The target is a gp53-like domain-containing protein from Bacteroides.

Target sequence: MIHSFSYCLYKISSLGTTYAKSDFSNVGTKSLGQNGYYKFPDGLLIQWGKKTSGTYSGTIYFPSSFYDTNYSLHLTCNNGNTGNDSSWIANYTSVSSSSFGYNNKYQQAANAGSNTASFYWFAIGRWK

Starting nanobody, numbered sequentially along the chain: EVQLVESGGGLVQAGGSLRLSCVASGITLSGLNLAWYRQPPGNERDWVATIYDDTTDYADSVKGRFTVSRDNAKNTLYLQMNSLEPEDTATYYCWDTDNDIWGQGTLVTVSS

Predicted structure:
């Protein structure tokens, strides 16, 4: 009787190492802030963040490293209200396992130049 | 206003240990996503470690040798570096990833 209760408690306490909890608290390694990431146990890594305004080029660092440069990187530039005939674009320029370079541009009719707008970014790849 | 200040760098022989500190002012570190990066001479900054609440994560090159931790009472982020190798020579930076604030860096030189 006491052995059955202790065995039951042991089985309950070990579920967190075998099965995912309903709130995923024991699944993967993660940081869910504005510049955050989620490392899944099978090797998938999702990362995201925001570059604040003020610079037209530079380097964005990941909160965690990808295994290599074979990740997919996506940037979306804040196109402030500049009328309906302008495009503001965040471009990546180089990639490494821990960072990517960017260079922000605008196009308005025949004019082009640099922009310092903020952008959101998202990257998906593997950590192992 | 908001500042992160690293300290604890210096010259150490291979196999040695150092503990880096990153003291925050103007912001509370508790609950923030914090990272250590390093920049070897003539190279790009590379990720070292990240801490968020009780979760820690490390680059493969330092796993098992370095330990990141946070003391909320002292508003300080730490990096304990053991079994140092010449390849660990770099300027080490702490980074508040949530507010995008970097420290000024502390130089670590590991001699063979």
């Amino acid at each position: 009787m006491i052995h059955s209760f202790s065995y039951c408690l042991y089985k309950i306490s070990s579920l967190g190492t075998t099965y995912a909890k309903s709130d995923f608290s024991n699944v993967g390694t993660k940081s869910l802030g504005q510049n955050g990431y989620y490392k899944f146990p099978d090797g998938l890594l999702i990362q995201w963040g925001k570059k604040t305004s003020g610079t037209y080029s530079g380097t964005i660092y990941f909160p965690s490293s990808f295994y290599d440069t074979n990740y997919s990187l996506h940037l979306t530039c804040n196109n402030g209200n500049t009328g309906n005939d302008s495009s503001w674009i965040a471009n990546y320029t180089s990639v490494s396992s821990s960072s990517f370079g960017y260079n922000n541009k605008y196009q308005q009719a025949a004019n082009a130049g640099s922009n310092t707008a903020s952008f959101y970014w998202f990257a998906i790849g593997r950590w192992k | 206003e908001v500042q992160l200040v690293e300290s604890g760098g210096g010259l150490v022989q291979a196999g040695g240990s150092l503990r880096l500190s990153c003291v925050a002012s103007g912001i509370t570190l508790s609950g923030l996503n914090l990272a250590w990066y390093r920049q070897p001479p003539g190279n790009e900054r590379d990720w070292v470690a990240t801490i968020y609440d009780d979760t820690t994560d490390y680059a493969d090159s330092v796993k098992g040798r370095f330990t990141v931790s946070r003391d909320n009472a002292k508003n300080t982020l730490y990096l304990q570096m053991n079994s140092l190798e010449p390849e660990d020579t770099a300027t080490y930076y702490c980074w508040d990833t949530d507010n995008d604030i970097w420290g000024q860096g502390t130089l670590v030189t590991v001699s063979s």

All structures and binding changes here are computed predictions, not laboratory measurements.

## Candidate 1

Problem: Does p.Thr97Gln, in the binder's CDR3, improve predicted recognition of the target?

Solution: No, predicted recognition worsens. Thr97 hydrogen-bonds to target Asn35 through both backbone and side chain. Glutamine yields no reliable pose, perhaps because its polar group reaches too far. The starting design remains the current lead.

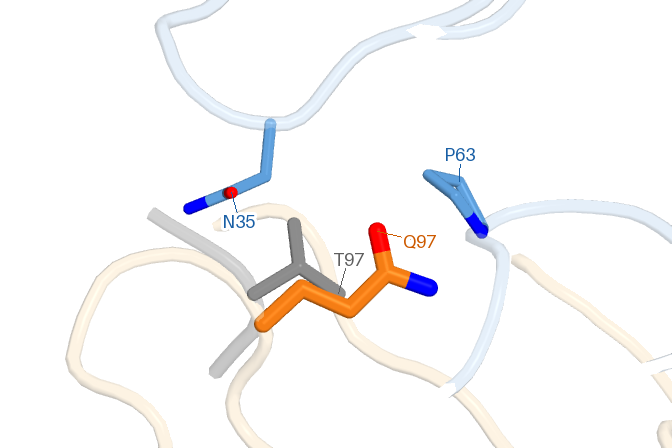
p.Thr97Gln near target Asn35 and Pro63, with the old side chain gray, the new one orange and target residues blue. Dashes in these pictures mark polar contacts in a single prediction; the text counts only contacts that most of the models share.

## Candidate 2

Problem: Does p.Thr50Phe, in CDR2, reduce predicted binding?

Solution: Yes, it reduces it sharply. Thr50 rests against target Tyr37 and hydrogen-bonds to the backbone of target Pro63. Phenylalanine cannot make that bond and may be too bulky. No dependable pose emerges, and threonine stays.

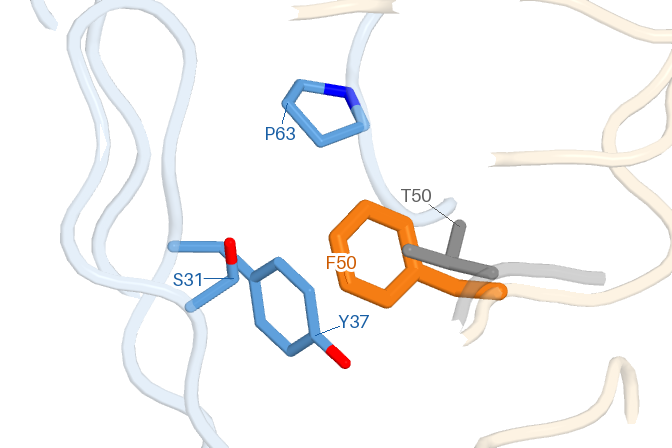
p.Thr50Phe with target Ser31, Tyr37 and Pro63.

## Candidate 3

Problem: Is p.Thr50Asp positive, negative or null for predicted affinity?

Solution: Strongly negative, most likely, and the pose is again uncertain. Aspartate is small, so bulk cannot explain both losses. Like phenylalanine, it lacks a hydroxyl to donate a hydrogen bond to target Pro63's carbonyl, a plausible common cause. Thr50 is retained.

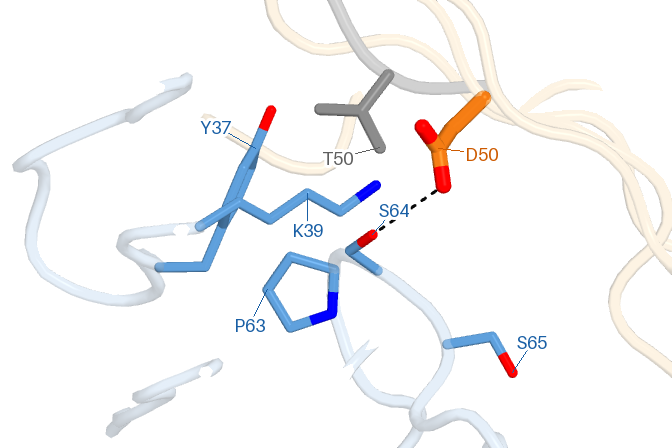
p.Thr50Asp with target Tyr37, Lys39 and Pro63 to Ser65.

## Candidate 4

Problem: Is p.Thr55Met, in CDR2, predicted to bind at least as well as the current lead?

Solution: Yes, and to surpass it. Threonine touches only target Thr29, whereas methionine also reaches Lys30. Its longer, flexible, nonpolar side chain probably covers more of this strand. This candidate becomes the current lead.

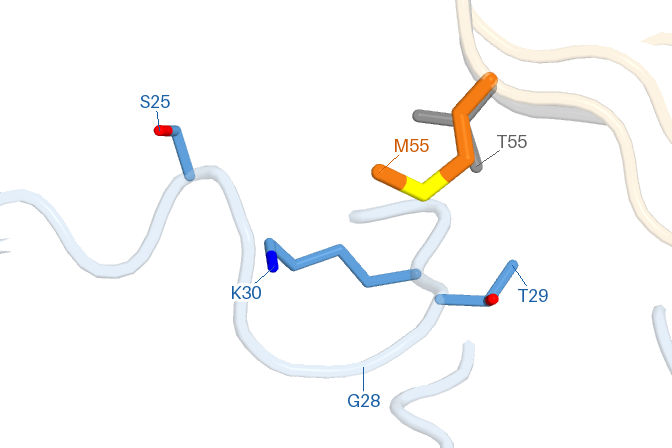
p.Thr55Met with target Ser25, Gly28, Thr29 and Lys30.

## Candidate 5

Problem: Does p.Met55Leu improve predicted recognition?

Solution: No, predicted recognition is essentially unaffected. Leucine keeps the contact with target Lys30 and gives up Thr29. The site seems to accept either sizeable nonpolar side chain, and Met55 stays.

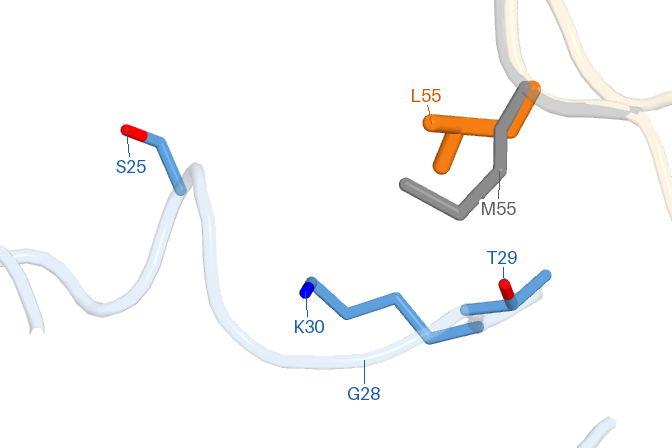
p.Met55Leu with target Ser25, Gly28, Thr29 and Lys30.

## Candidate 6

Problem: Does p.Thr97Ile reduce predicted binding?

Solution: No, it increases it greatly. In the current lead, Thr97 holds target Asn35 only through a backbone hydrogen bond. Isoleucine preserves that bond and adds packing against target Asn35 and Pro63. It branches like threonine but is wholly nonpolar, which likely suits the proline ring better than either threonine or glutamine does. The current lead now carries Met55 and Ile97.

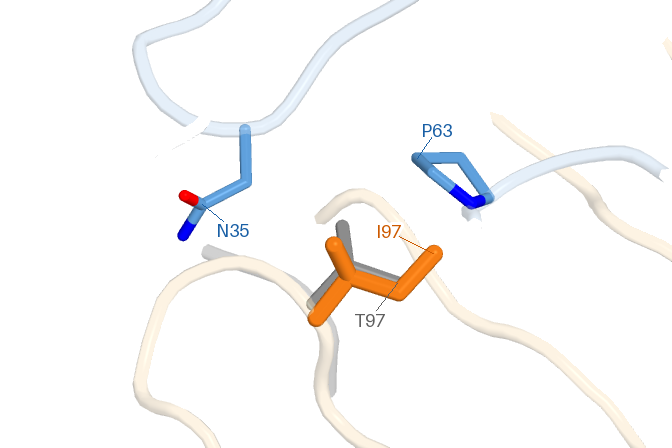
p.Thr97Ile with target Asn35 and Pro63.

## Candidate 7

Problem: Is p.Tyr52Asp, in CDR2, positive, negative or null for predicted affinity?

Solution: Positive, most likely. Tyrosine simply leans on target Ser31, while aspartate both touches it and forms a hydrogen bond, a natural pairing of carboxylate and serine. Binder Met55 also gains contact with target Tyr37, so the benefit may be partly indirect. Asp52 joins the current lead.

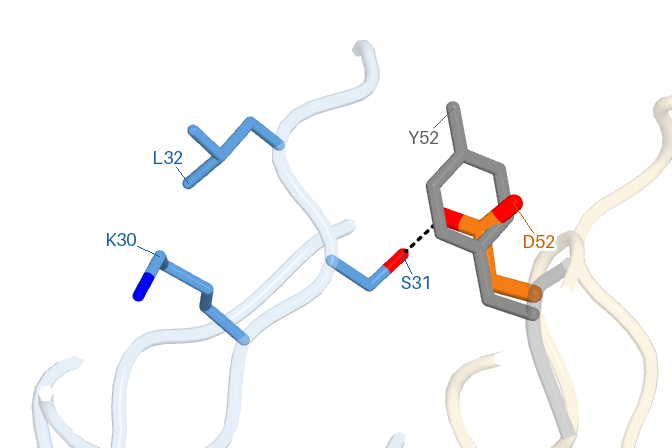
p.Tyr52Asp with target Lys30, Ser31 and Leu32.

## Candidate 8

Problem: Is p.Asn33Gly, in CDR1, predicted to bind at least as well as the current lead?

Solution: Yes, to roughly match it. Asn33 hydrogen-bonds to target Ser31 and the backbone of target Asn35, while glycine makes no lasting contact. Those bonds apparently add little, perhaps because water can satisfy the same groups. With no gain, Asn33 stays.

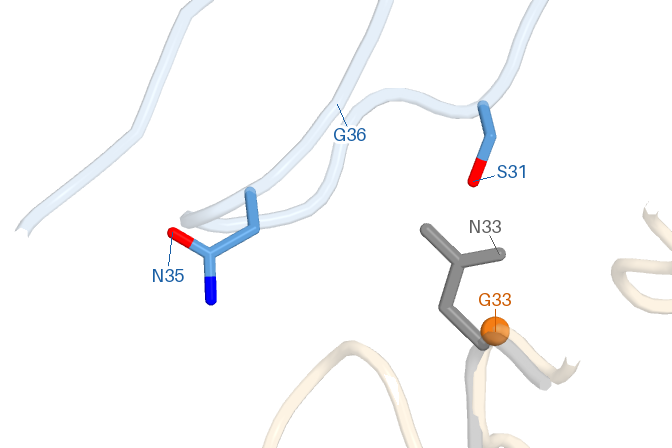
p.Asn33Gly with target Ser31, Asn35 and Gly36.

## Candidate 9

Problem: Does p.Ile97Arg improve predicted recognition?

Solution: No, predicted recognition worsens severely. Isoleucine sits against target Pro63, whereas the arginine variant cannot be placed with confidence. Together with the glutamine result, this suggests that long polar side chains fit poorly here. Ile97 is kept.

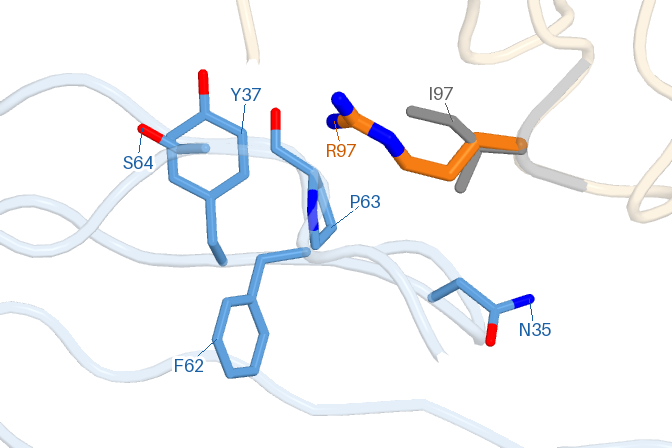
p.Ile97Arg, overlaid on the earlier design's pose, with target Asn35, Tyr37 and Phe62 to Ser64.

## Candidate 10

Problem: Does p.Met55Arg reduce predicted binding?

Solution: Yes, it reduces it. Methionine now lies against target Thr29 and Tyr37. Arginine trades these for target Lys30, bringing positive charges together. Since leucine touches that lysine without penalty, repulsion is a likely cause. Met55 remains.

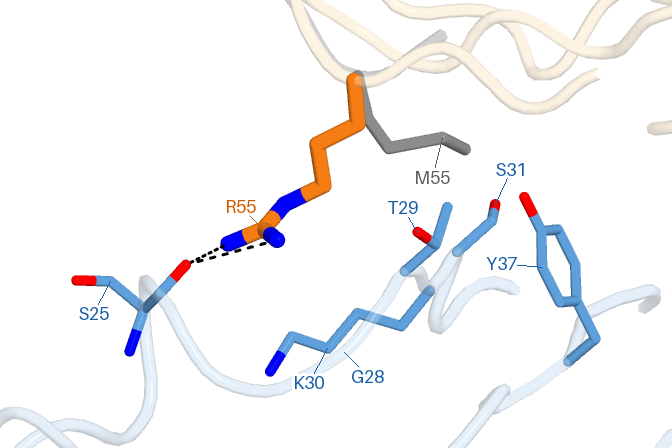
p.Met55Arg with target Ser25, Gly28 to Ser31 and Tyr37.

## Candidate 11

Problem: Is p.Asp57Tyr, in CDR2, positive, negative or null for predicted affinity?

Solution: Strongly negative, most likely. Asp57 forms a salt bridge with target Lys39, hydrogen-bonds to target Tyr37 and Ser64, and nestles against target Thr29, Tyr37 and Lys39. Tyrosine gives no trustworthy pose. It removes the charge and probably crowds this polar site, so Asp57 stays.

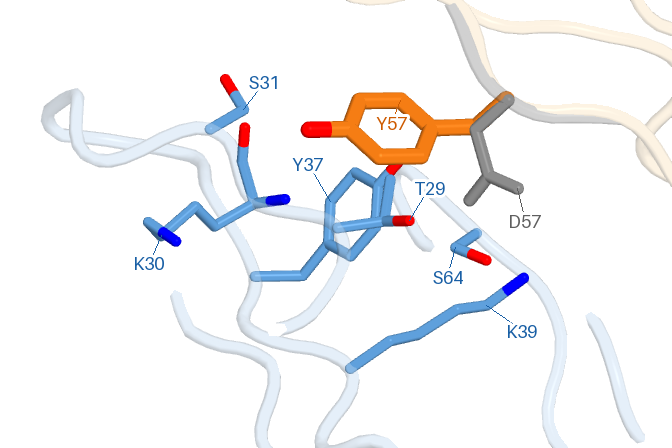
p.Asp57Tyr, overlaid on the earlier design's pose, with target Thr29 to Ser31, Tyr37, Lys39 and Ser64.

## Candidate 12

Problem: Is p.Asp57Ser predicted to bind at least as well as the current lead?

Solution: No, it is expected to fall short, though by less than tyrosine. Serine still touches target Tyr37 and hydrogen-bonds to target Lys39. However, the salt bridge and the bonds to target Tyr37 and Ser64 disappear, and binder Met55 loses target Tyr37. A small hydroxyl seems only a partial substitute for the carboxylate, and the current lead stands.

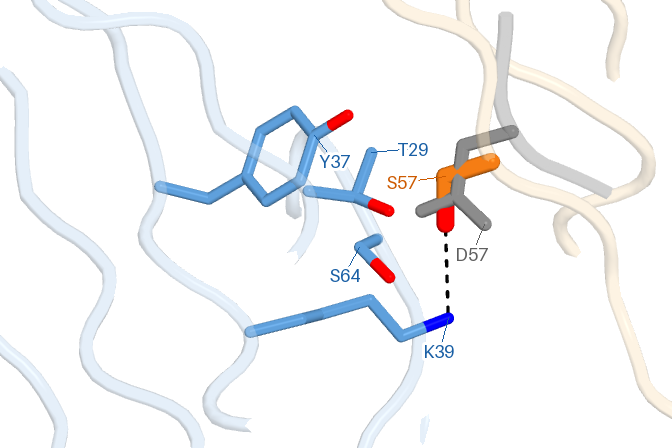
p.Asp57Ser with target Thr29, Tyr37, Lys39 and Ser64.

## Candidate 13

Problem: Does p.Asn33Ser improve predicted recognition?

Solution: No, predicted recognition is about the same. Serine retains the hydrogen bond to target Ser31 and drops the one to the backbone of target Asn35. As with glycine, this points to a tolerant position. Asn33 is kept.

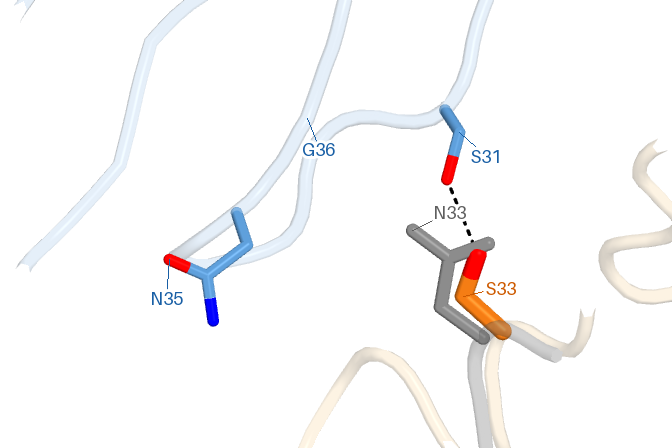
p.Asn33Ser with target Ser31, Asn35 and Gly36.

## Candidate 14

Problem: Does p.Trp95Gln, in CDR3, reduce predicted binding?

Solution: Yes, it reduces it drastically. Trp95 lays its broad ring system against target Tyr61 and Phe62. With glutamine the pose becomes uncertain, presumably because a narrow polar side chain cannot cover this aromatic patch. Trp95 stays.

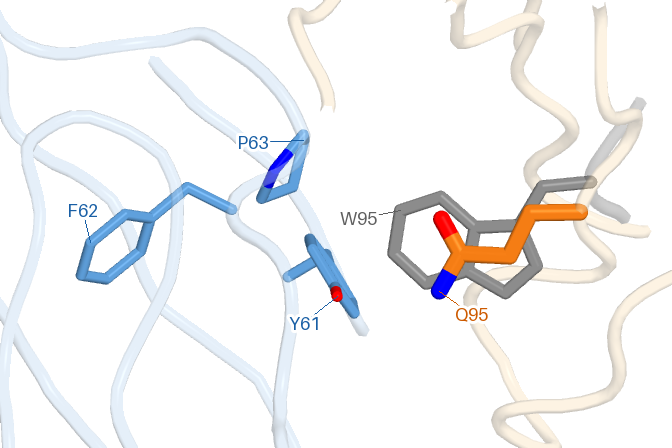
p.Trp95Gln with target Tyr61, Phe62 and Pro63.

## Candidate 15

Problem: Is p.Asp57Ile positive, negative or null for predicted affinity?

Solution: Strongly negative, most likely. Isoleucine still touches target Thr29 and Tyr37 but makes none of aspartate's polar bonds. Binder Trp47 also loses its packing against target Pro63, as does binder Met55 against target Tyr37. Nonpolar contact alone appears insufficient here, and Asp57 remains.

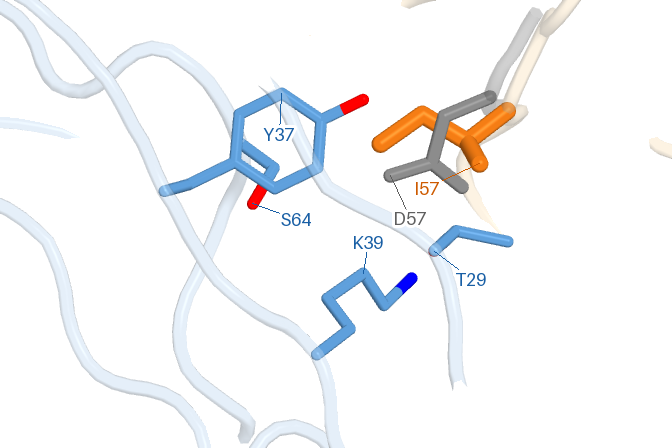
p.Asp57Ile with target Thr29, Tyr37, Lys39 and Ser64.

## Candidate 16

Problem: Is p.Trp95Thr predicted to bind at least as well as the current lead?

Solution: No, it is expected to fall far short. Threonine loses tryptophan's contacts with target Tyr61 and Phe62, finds no stable substitute, and the binder shifts on the target. Both smaller, polar replacements suggest that the large aromatic side chain anchors the pose. The current lead is unchanged.

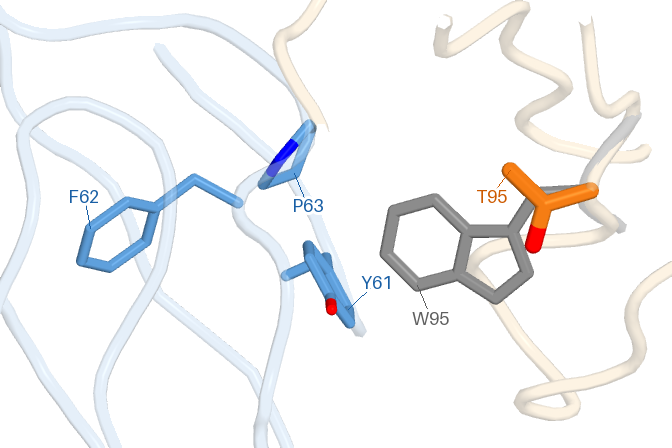
p.Trp95Thr with target Tyr61, Phe62 and Pro63.

## What the predictions favor

The best design is p.Tyr52Asp/p.Thr55Met/p.Thr97Ile. It is predicted to bind far better than the starting nanobody, with a confidently modelled interface.

Final sequence: EVQLVESGGGLVQAGGSLRLSCVASGITLSGLNLAWYRQPPGNERDWVATIDDDMTDYADSVKGRFTVSRDNAKNTLYLQMNSLEPEDTATYYCWDIDNDIWGQGTLVTVSS

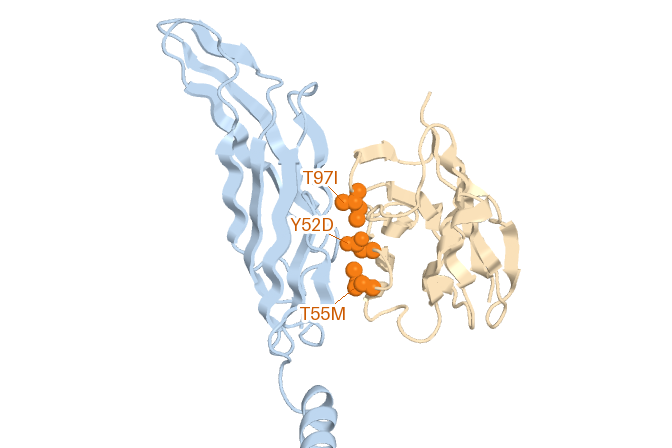
The whole final complex, with the target pale blue, the binder pale orange and the side chains that differ from the start as orange spheres.

The predictions favor nonpolar cover for target Tyr61, Phe62 and Pro63, supplied by a large aromatic tryptophan at binder position 95 and a branched isoleucine at 97. Binder framework residues Tyr37, Arg45, Trp47 and Trp102 also contact this region, though no candidate tests them.

Nearby, the predictions favor well-matched polar partners. Binder Asp57 pairs with target Lys39, Tyr37 and Ser64, binder Thr50 bonds to the backbone of target Pro63, and binder Asp52 bonds to target Ser31. Binder position 55 suits methionine or leucine along the strand bearing target Thr29 and Lys30, while binder position 33 accepts asparagine, serine or glycine.

In the binder, they argue against small or polar substitutes at 95, long polar side chains at 97, loss of the hydroxyl at 50, positive charge at 55 and, at 57, loss of the carboxylate, especially to a bulky or nonpolar side chain.